Student: A tyrosine sits in a loop at the binding site of this FkbM family methyltransferase from Campylobacterales. What does the surface around it want from a minibinder?

The target is: MGGGVLAFEAQERLYYALAGNIALNNYFNAKAIHGALGNPKTSNEYLEILIPDYTQKASFGSLELKQSDTREFIGQSPQQKERVAYIKLDDFDFKRLDLIKIDVEGMEKEVLLGAIEHIQAFKPILQIEIIKSNYEEISHILQDLDYKIFNLGLNILAIYKADPILNHIKNSNQ

The starting binder is: MSKYSFDPDDGLTVVVAGLSKKPDKEIDELLKKLLEVKARERGKKSVEIVIPYAGKPIKTFFFAVN

Backbone model:
């Protein structure tokens, strides 16, 4: 069995959960990187991101529940920030690349721009969850790369126009 | 940042940027269908691909191709 998955997650606690899930389930063909993909101008760039307020609960089970209708902490400040490595996908070496799946909440353009060389070299399938206001910019980039675009709700599925796999989509209802 | 090499065994290579907050069964099934075609074109009978989700618990999918 071959192949692999390289996954990037910017939020530290979500990264710990991802890496733990990979290790505990013995997914030896998956690796996780704590970082934000995009288009940095230098190789040592960082982004500042807000740390979600885990105190509402962190109650976990319930880390994803906001407990709080009130702040009961003594002397507590607003949400803190963390720095995360800002990473260009084109700085990675791949022998092949078959799919890039992008769900980065407003940074989709930057991920694409930082991956242009790999997209041109490998012509991977692209699946992108987008905010409606970014659609025009994303579609313009994809069209300039000679990709055919399929709109599936809040997702774009994009396939290089000369990819024979397009013949298999004609049989799909969407 | 230094270049990093990611070269798993012969098969499909997938990059995931960000974790989806919820599964989308229609997209996941379509991606599975398309990735199955690509795997067969390379002479592979089965491929396992983990697609992680954000949330609690972290959910993963894998695809098997015959």

Tutor: Every structure and outcome here is a model's prediction, not a measurement. That tyrosine, target Y27, meets binder V50 and T60. The binder's first strand runs between two target strands, and its helix covers a largely hydrophobic patch. Each step is compared with the best design so far, the template.

Student: Is there any binding benefit from K38R+E48F?

Tutor: No predicted benefit, no harm. In the binder's helix, arginine keeps lysine's salt bridge to target D163 but loses I125. In the second strand, position 48 trades a hydrogen bond with target N29 for contact with Y27.

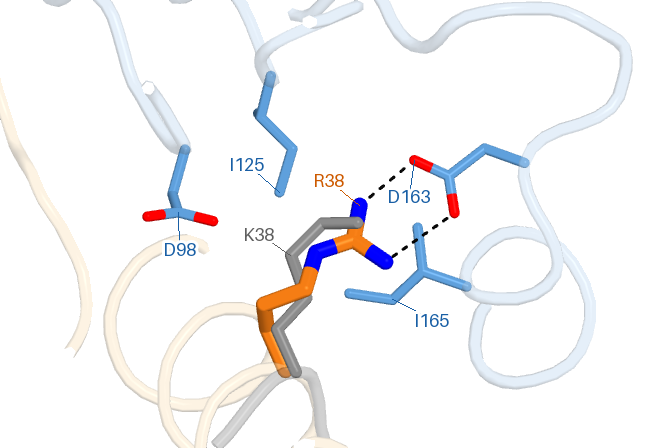
K38R, old side chain gray and new orange, with target D98, I125, D163 and I165 in blue. Throughout, dashed lines are the polar contacts of just the one model drawn; the text goes by what most predictions agree on, which may be fewer bonds.

Student: Does K56A+I58L tighten or loosen the complex?

Tutor: Neither; the modelled complex is about as tight. These loop positions give up only light contact: 56 with target F60 and G61, and 58 with A17.

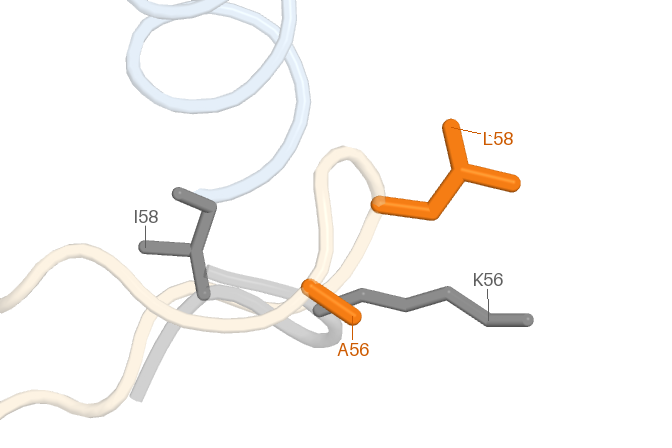
K56A and I58L, with the old binder laid onto the new pose.

Student: Could L34K cost the binder some grip?

Tutor: Yes, the predicted grip loosens. This helix leucine rests against target I125, I165 and I169. Lysine gains a salt bridge to D163 but loses I169, and its charge probably suits that greasy patch poorly.

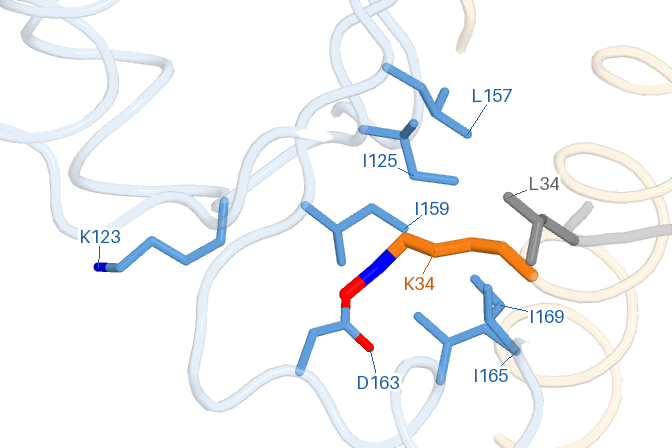
L34K among target I125, D163, I165 and I169.

Student: What verdict would you give G11P?

Tutor: Neutral; predicted binding is flat. The loop glycine only grazes the target. Proline meets target G2 and hydrogen-bonds through its backbone to R96, but binder F6 loses its backbone bond to target D93, perhaps cancelling the gain.

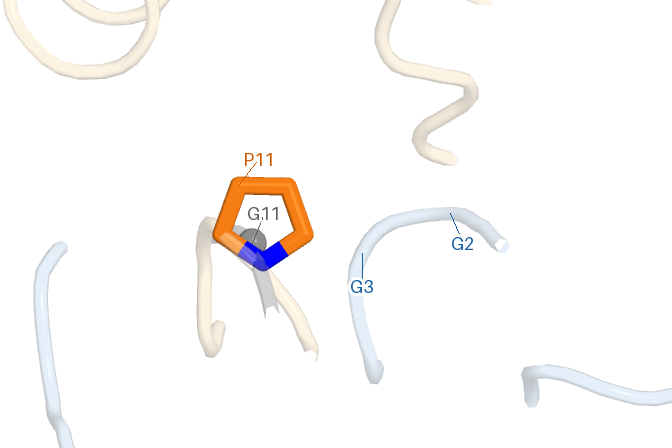
G11P beside target G2 and G3.

Student: Does K56A+A64E bring any benefit?

Tutor: Neither benefit nor harm is predicted. Loop position 56 goes from brushing target F60 and G61 to brushing N21. Position 64, in the third strand, has no lasting contact before or after.

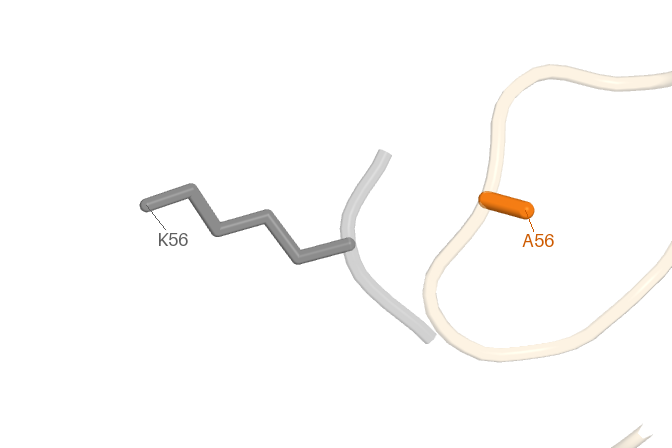
K56A, with the old binder overlaid on the new pose.

Student: Is the complex tighter or looser with K3L+P8A?

Tutor: Neither, in the model. In the binder's opening loop, alanine lies against target G3 and G4 as proline does. Leucine gives up the salt bridge to target D93, which suggests that bridge is dispensable.

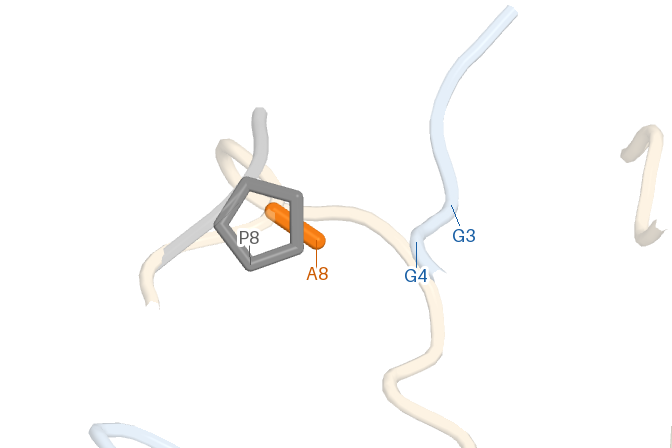
P8A against target G3 and G4.

Student: Could S2P+K3L weaken the grip?

Tutor: No, the computed grip stays as before. Position 2 loses a faint touch on target D91, while leucine keeps contact with D91 and again forgoes the salt bridge.

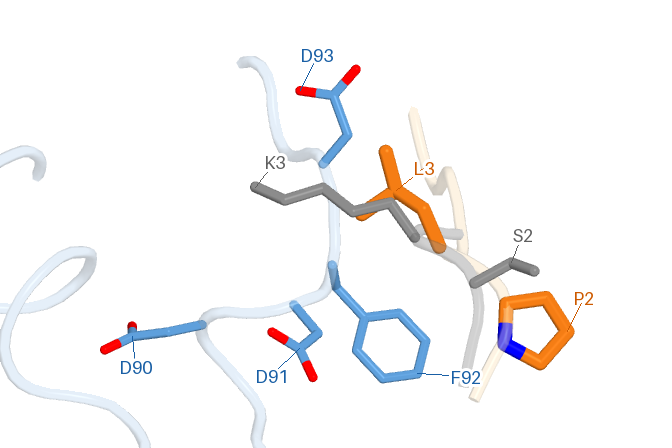
S2P and K3L near target D90, D91, F92 and D93.

Student: What is your verdict on K44Y+K59W?

Tutor: Favourable; predicted binding goes up, and this becomes the template. Neither loop lysine holds the target steadily. Tyrosine now reaches target G2, and tryptophan settles against L14, A17 and L18 on a target helix. Covering that nonpolar surface plausibly helps, though this step cannot divide the credit.

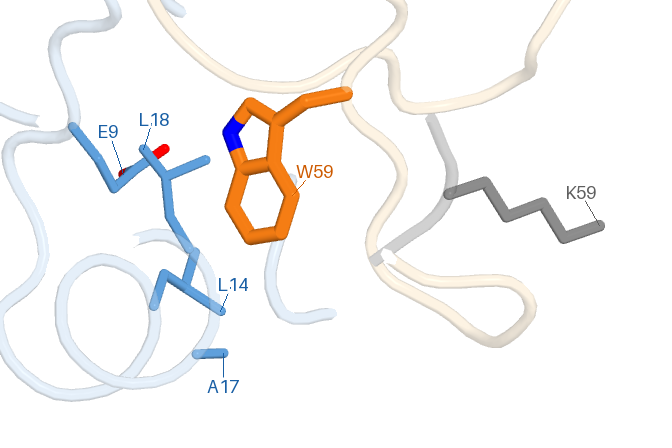
K59W with target E9, L14, A17 and L18, the old binder overlaid on the new pose.

Student: Any benefit from W59Y?

Tutor: No predicted benefit, no harm, so tryptophan stays. Tyrosine keeps target L18 and loses L14 and A17, but a hydrogen bond to E9 may compensate.

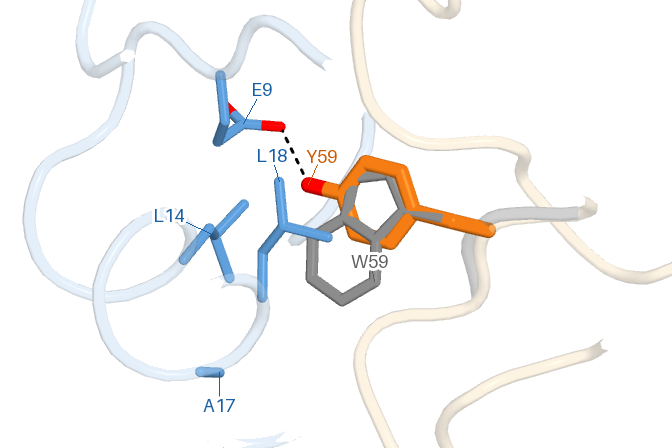
W59Y beside target E9, L14, A17 and L18.

Student: Does K3R+V16Y tighten or loosen things?

Tutor: Neither; modelled binding is about level. Arginine adds hydrogen bonds to the target backbone and a salt bridge to D93. In the first strand, tyrosine keeps the backbone pairing with target L6 and F8 and also reaches V5 and K101. Binder W59 loses target L14, however, possibly offsetting this.

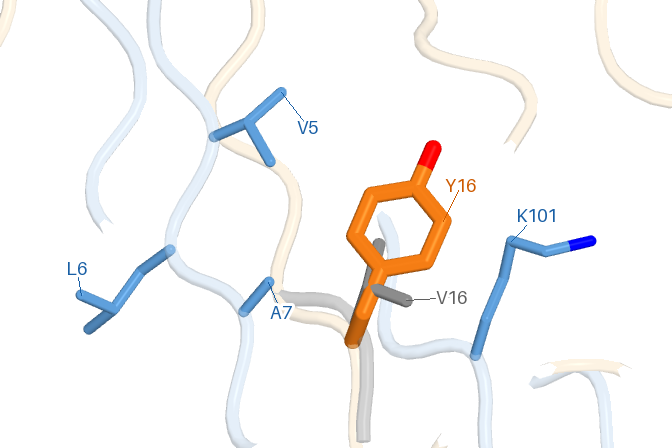
V16Y with target V5, L6, A7 and K101.

Student: Could A64E alone cost some grip?

Tutor: Yes, the predicted grip loosens. In this template, binder A64 makes a backbone hydrogen bond with target G2, and glutamate loses it. The earlier template has no such bond to lose, which may explain why it tolerates glutamate.

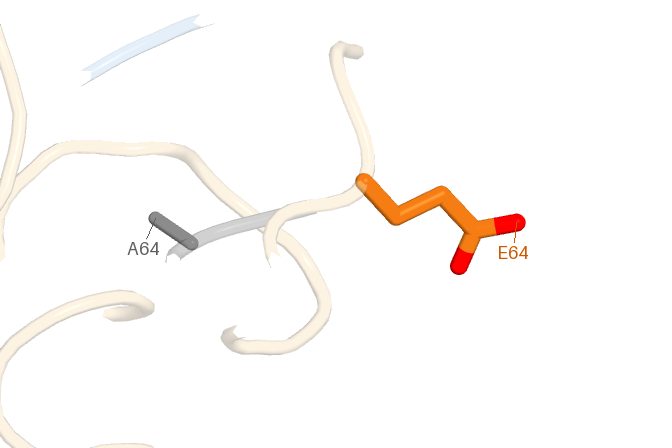
A64E, with the old binder laid onto the new pose.

Student: How would you judge L12V?

Tutor: Favourably; computed binding rises, and valine joins the template. Just before the first strand, it keeps the backbone bond to target G4 and drops contact with D98. Binder T13 regains a backbone bond to target L99, so perhaps the beta-branched side chain steadies the strand pairing.

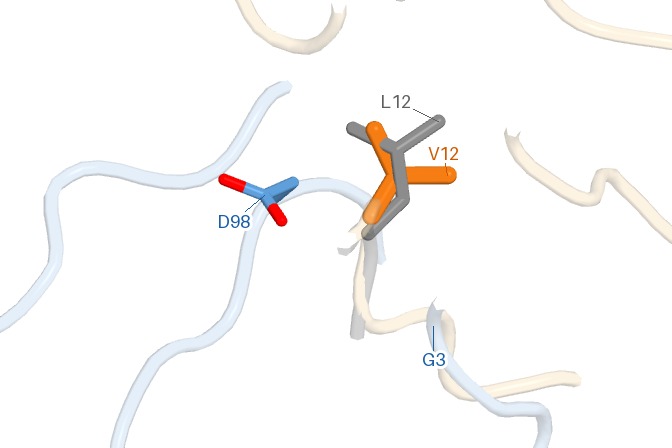
L12V near target G3 and D98.

Student: Is there a benefit from Y53R?

Tutor: None. It's a predicted liability. The loop tyrosine skims target N21, whereas arginine hydrogen-bonds to it through the backbone. Binder S20 loses a hydrogen bond to target E129, but the local contacts don't explain the decline.

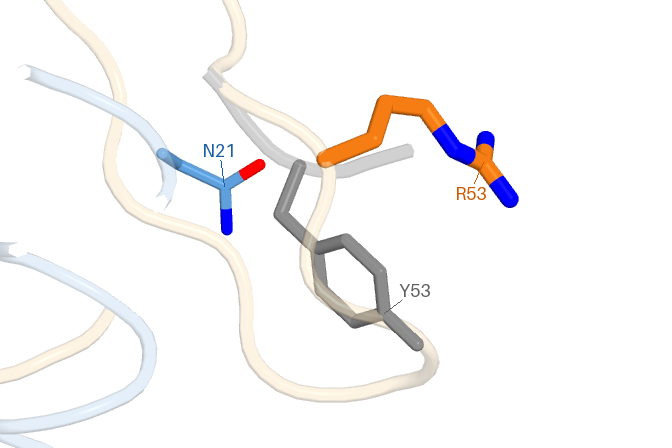
Y53R beside target N21.

Student: Does W59K tighten or loosen the complex?

Tutor: It loosens the modelled complex. Lysine forms a salt bridge with target E9, to which tryptophan hydrogen-bonds here, and keeps L18 but loses L14. Since tyrosine is tolerated without L14, the aromatic ring itself seems to matter.

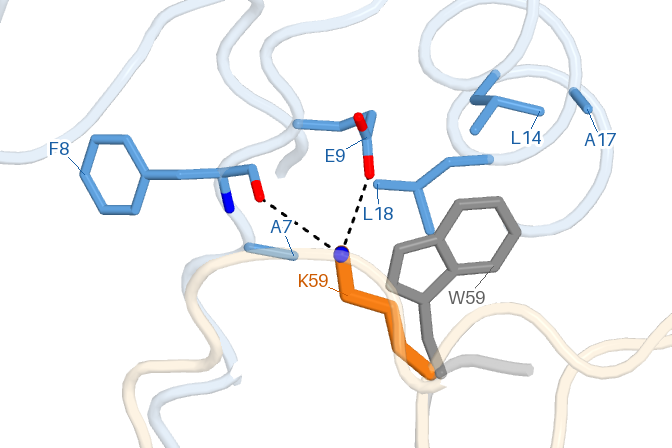
W59K with target E9, L14, A17 and L18.

Student: Could L19A+I27L cost any grip?

Tutor: No, the predicted grip tightens, and both enter the template. Loop position 19 leaves target L14 and G61 and sits lightly by E9, D103 and E129. Helix position 27 keeps target Q127 and N155 but loses L152, while binder L34 gains target I125. The helix may seat better, but neither replacement is tested alone.

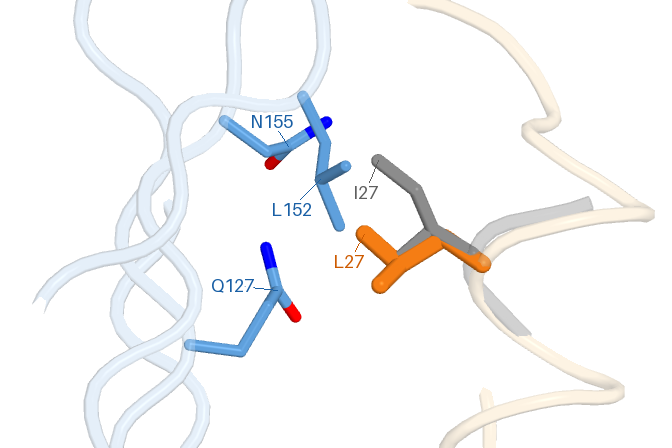
I27L with target Q127, L152 and N155.

Student: What verdict does K3Y+Y44N get?

Tutor: Strongly unfavourable; predicted binding falls sharply. Position 3 loses its faint touch on target D91, position 44 loses target G2, and the pose shifts. Position 3 tolerates leucine and arginine, which casts suspicion on Y44N without proving it responsible.

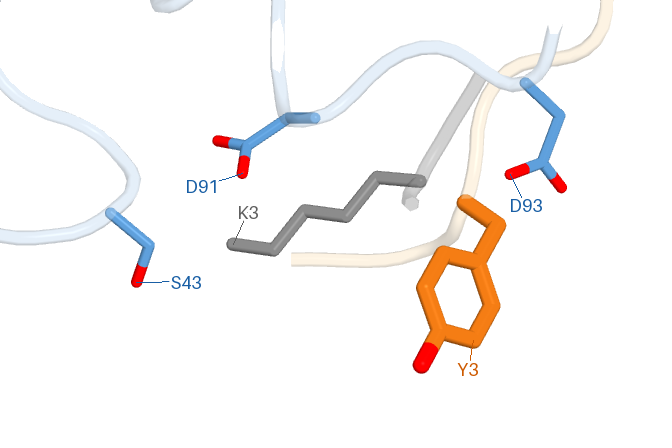
K3Y with target S43, D91 and D93.

Student: Any binding benefit from A64Q?

Tutor: None. It's a large predicted liability. Glutamine loses both the backbone bond and the close fit with target G2. It is uncharged, so size is the likelier problem it shares with glutamate in these later templates.

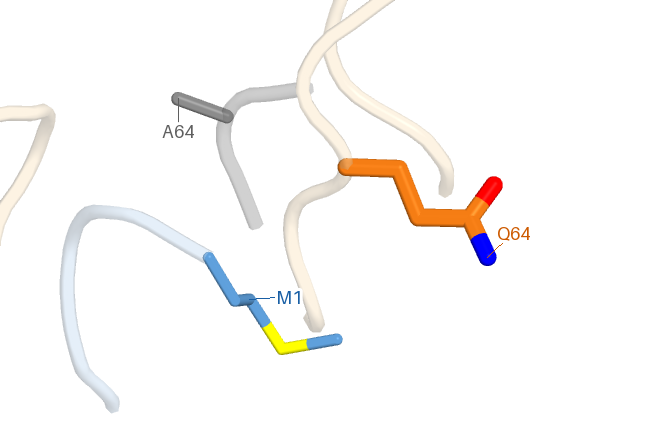
A64Q near target M1, with the old binder overlaid on the new pose.

Student: Which design comes out best?

Tutor: The one carrying L12V+L19A+I27L+K44Y+K59W. It is predicted to bind far better than the start, with a confidently modelled interface.

Its sequence is: MSKYSFDPDDGVTVVVAGASKKPDKELDELLKKLLEVKARERGYKSVEIVIPYAGKPIWTFFFAVN

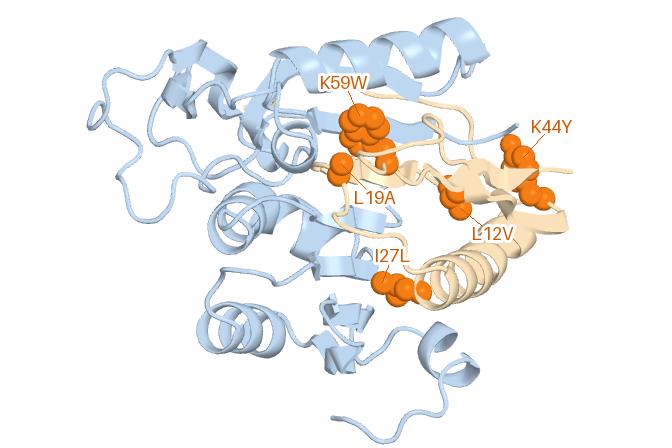
The whole final complex, target pale blue and binder pale orange, with side chains that differ from the start as orange spheres.

Student: So what does this target want from a binder?

Tutor: The predictions favour backbone pairing from binder V12 through G18, with target G4, L6 and F8 on one side and D98, L99, K101 and D103 on the other. Valine is preferred to leucine at binder 12, and V15 fills a hydrophobic pocket. They favour a helix with leucines at 27, 30, 31, 34 and 35, and a positive side chain at 38 facing target D163.

They also favour an aromatic ring at binder 59, over target L18, and a small residue at 64, beside target G2. Binder A19, L27 and Y44 are supported only as members of pairs. They disfavour lysine at binder 34 or 59, arginine at 53, glutamate or glutamine at 64, and K3Y+Y44N. In these models, a new salt bridge does not repay lost hydrophobic contact.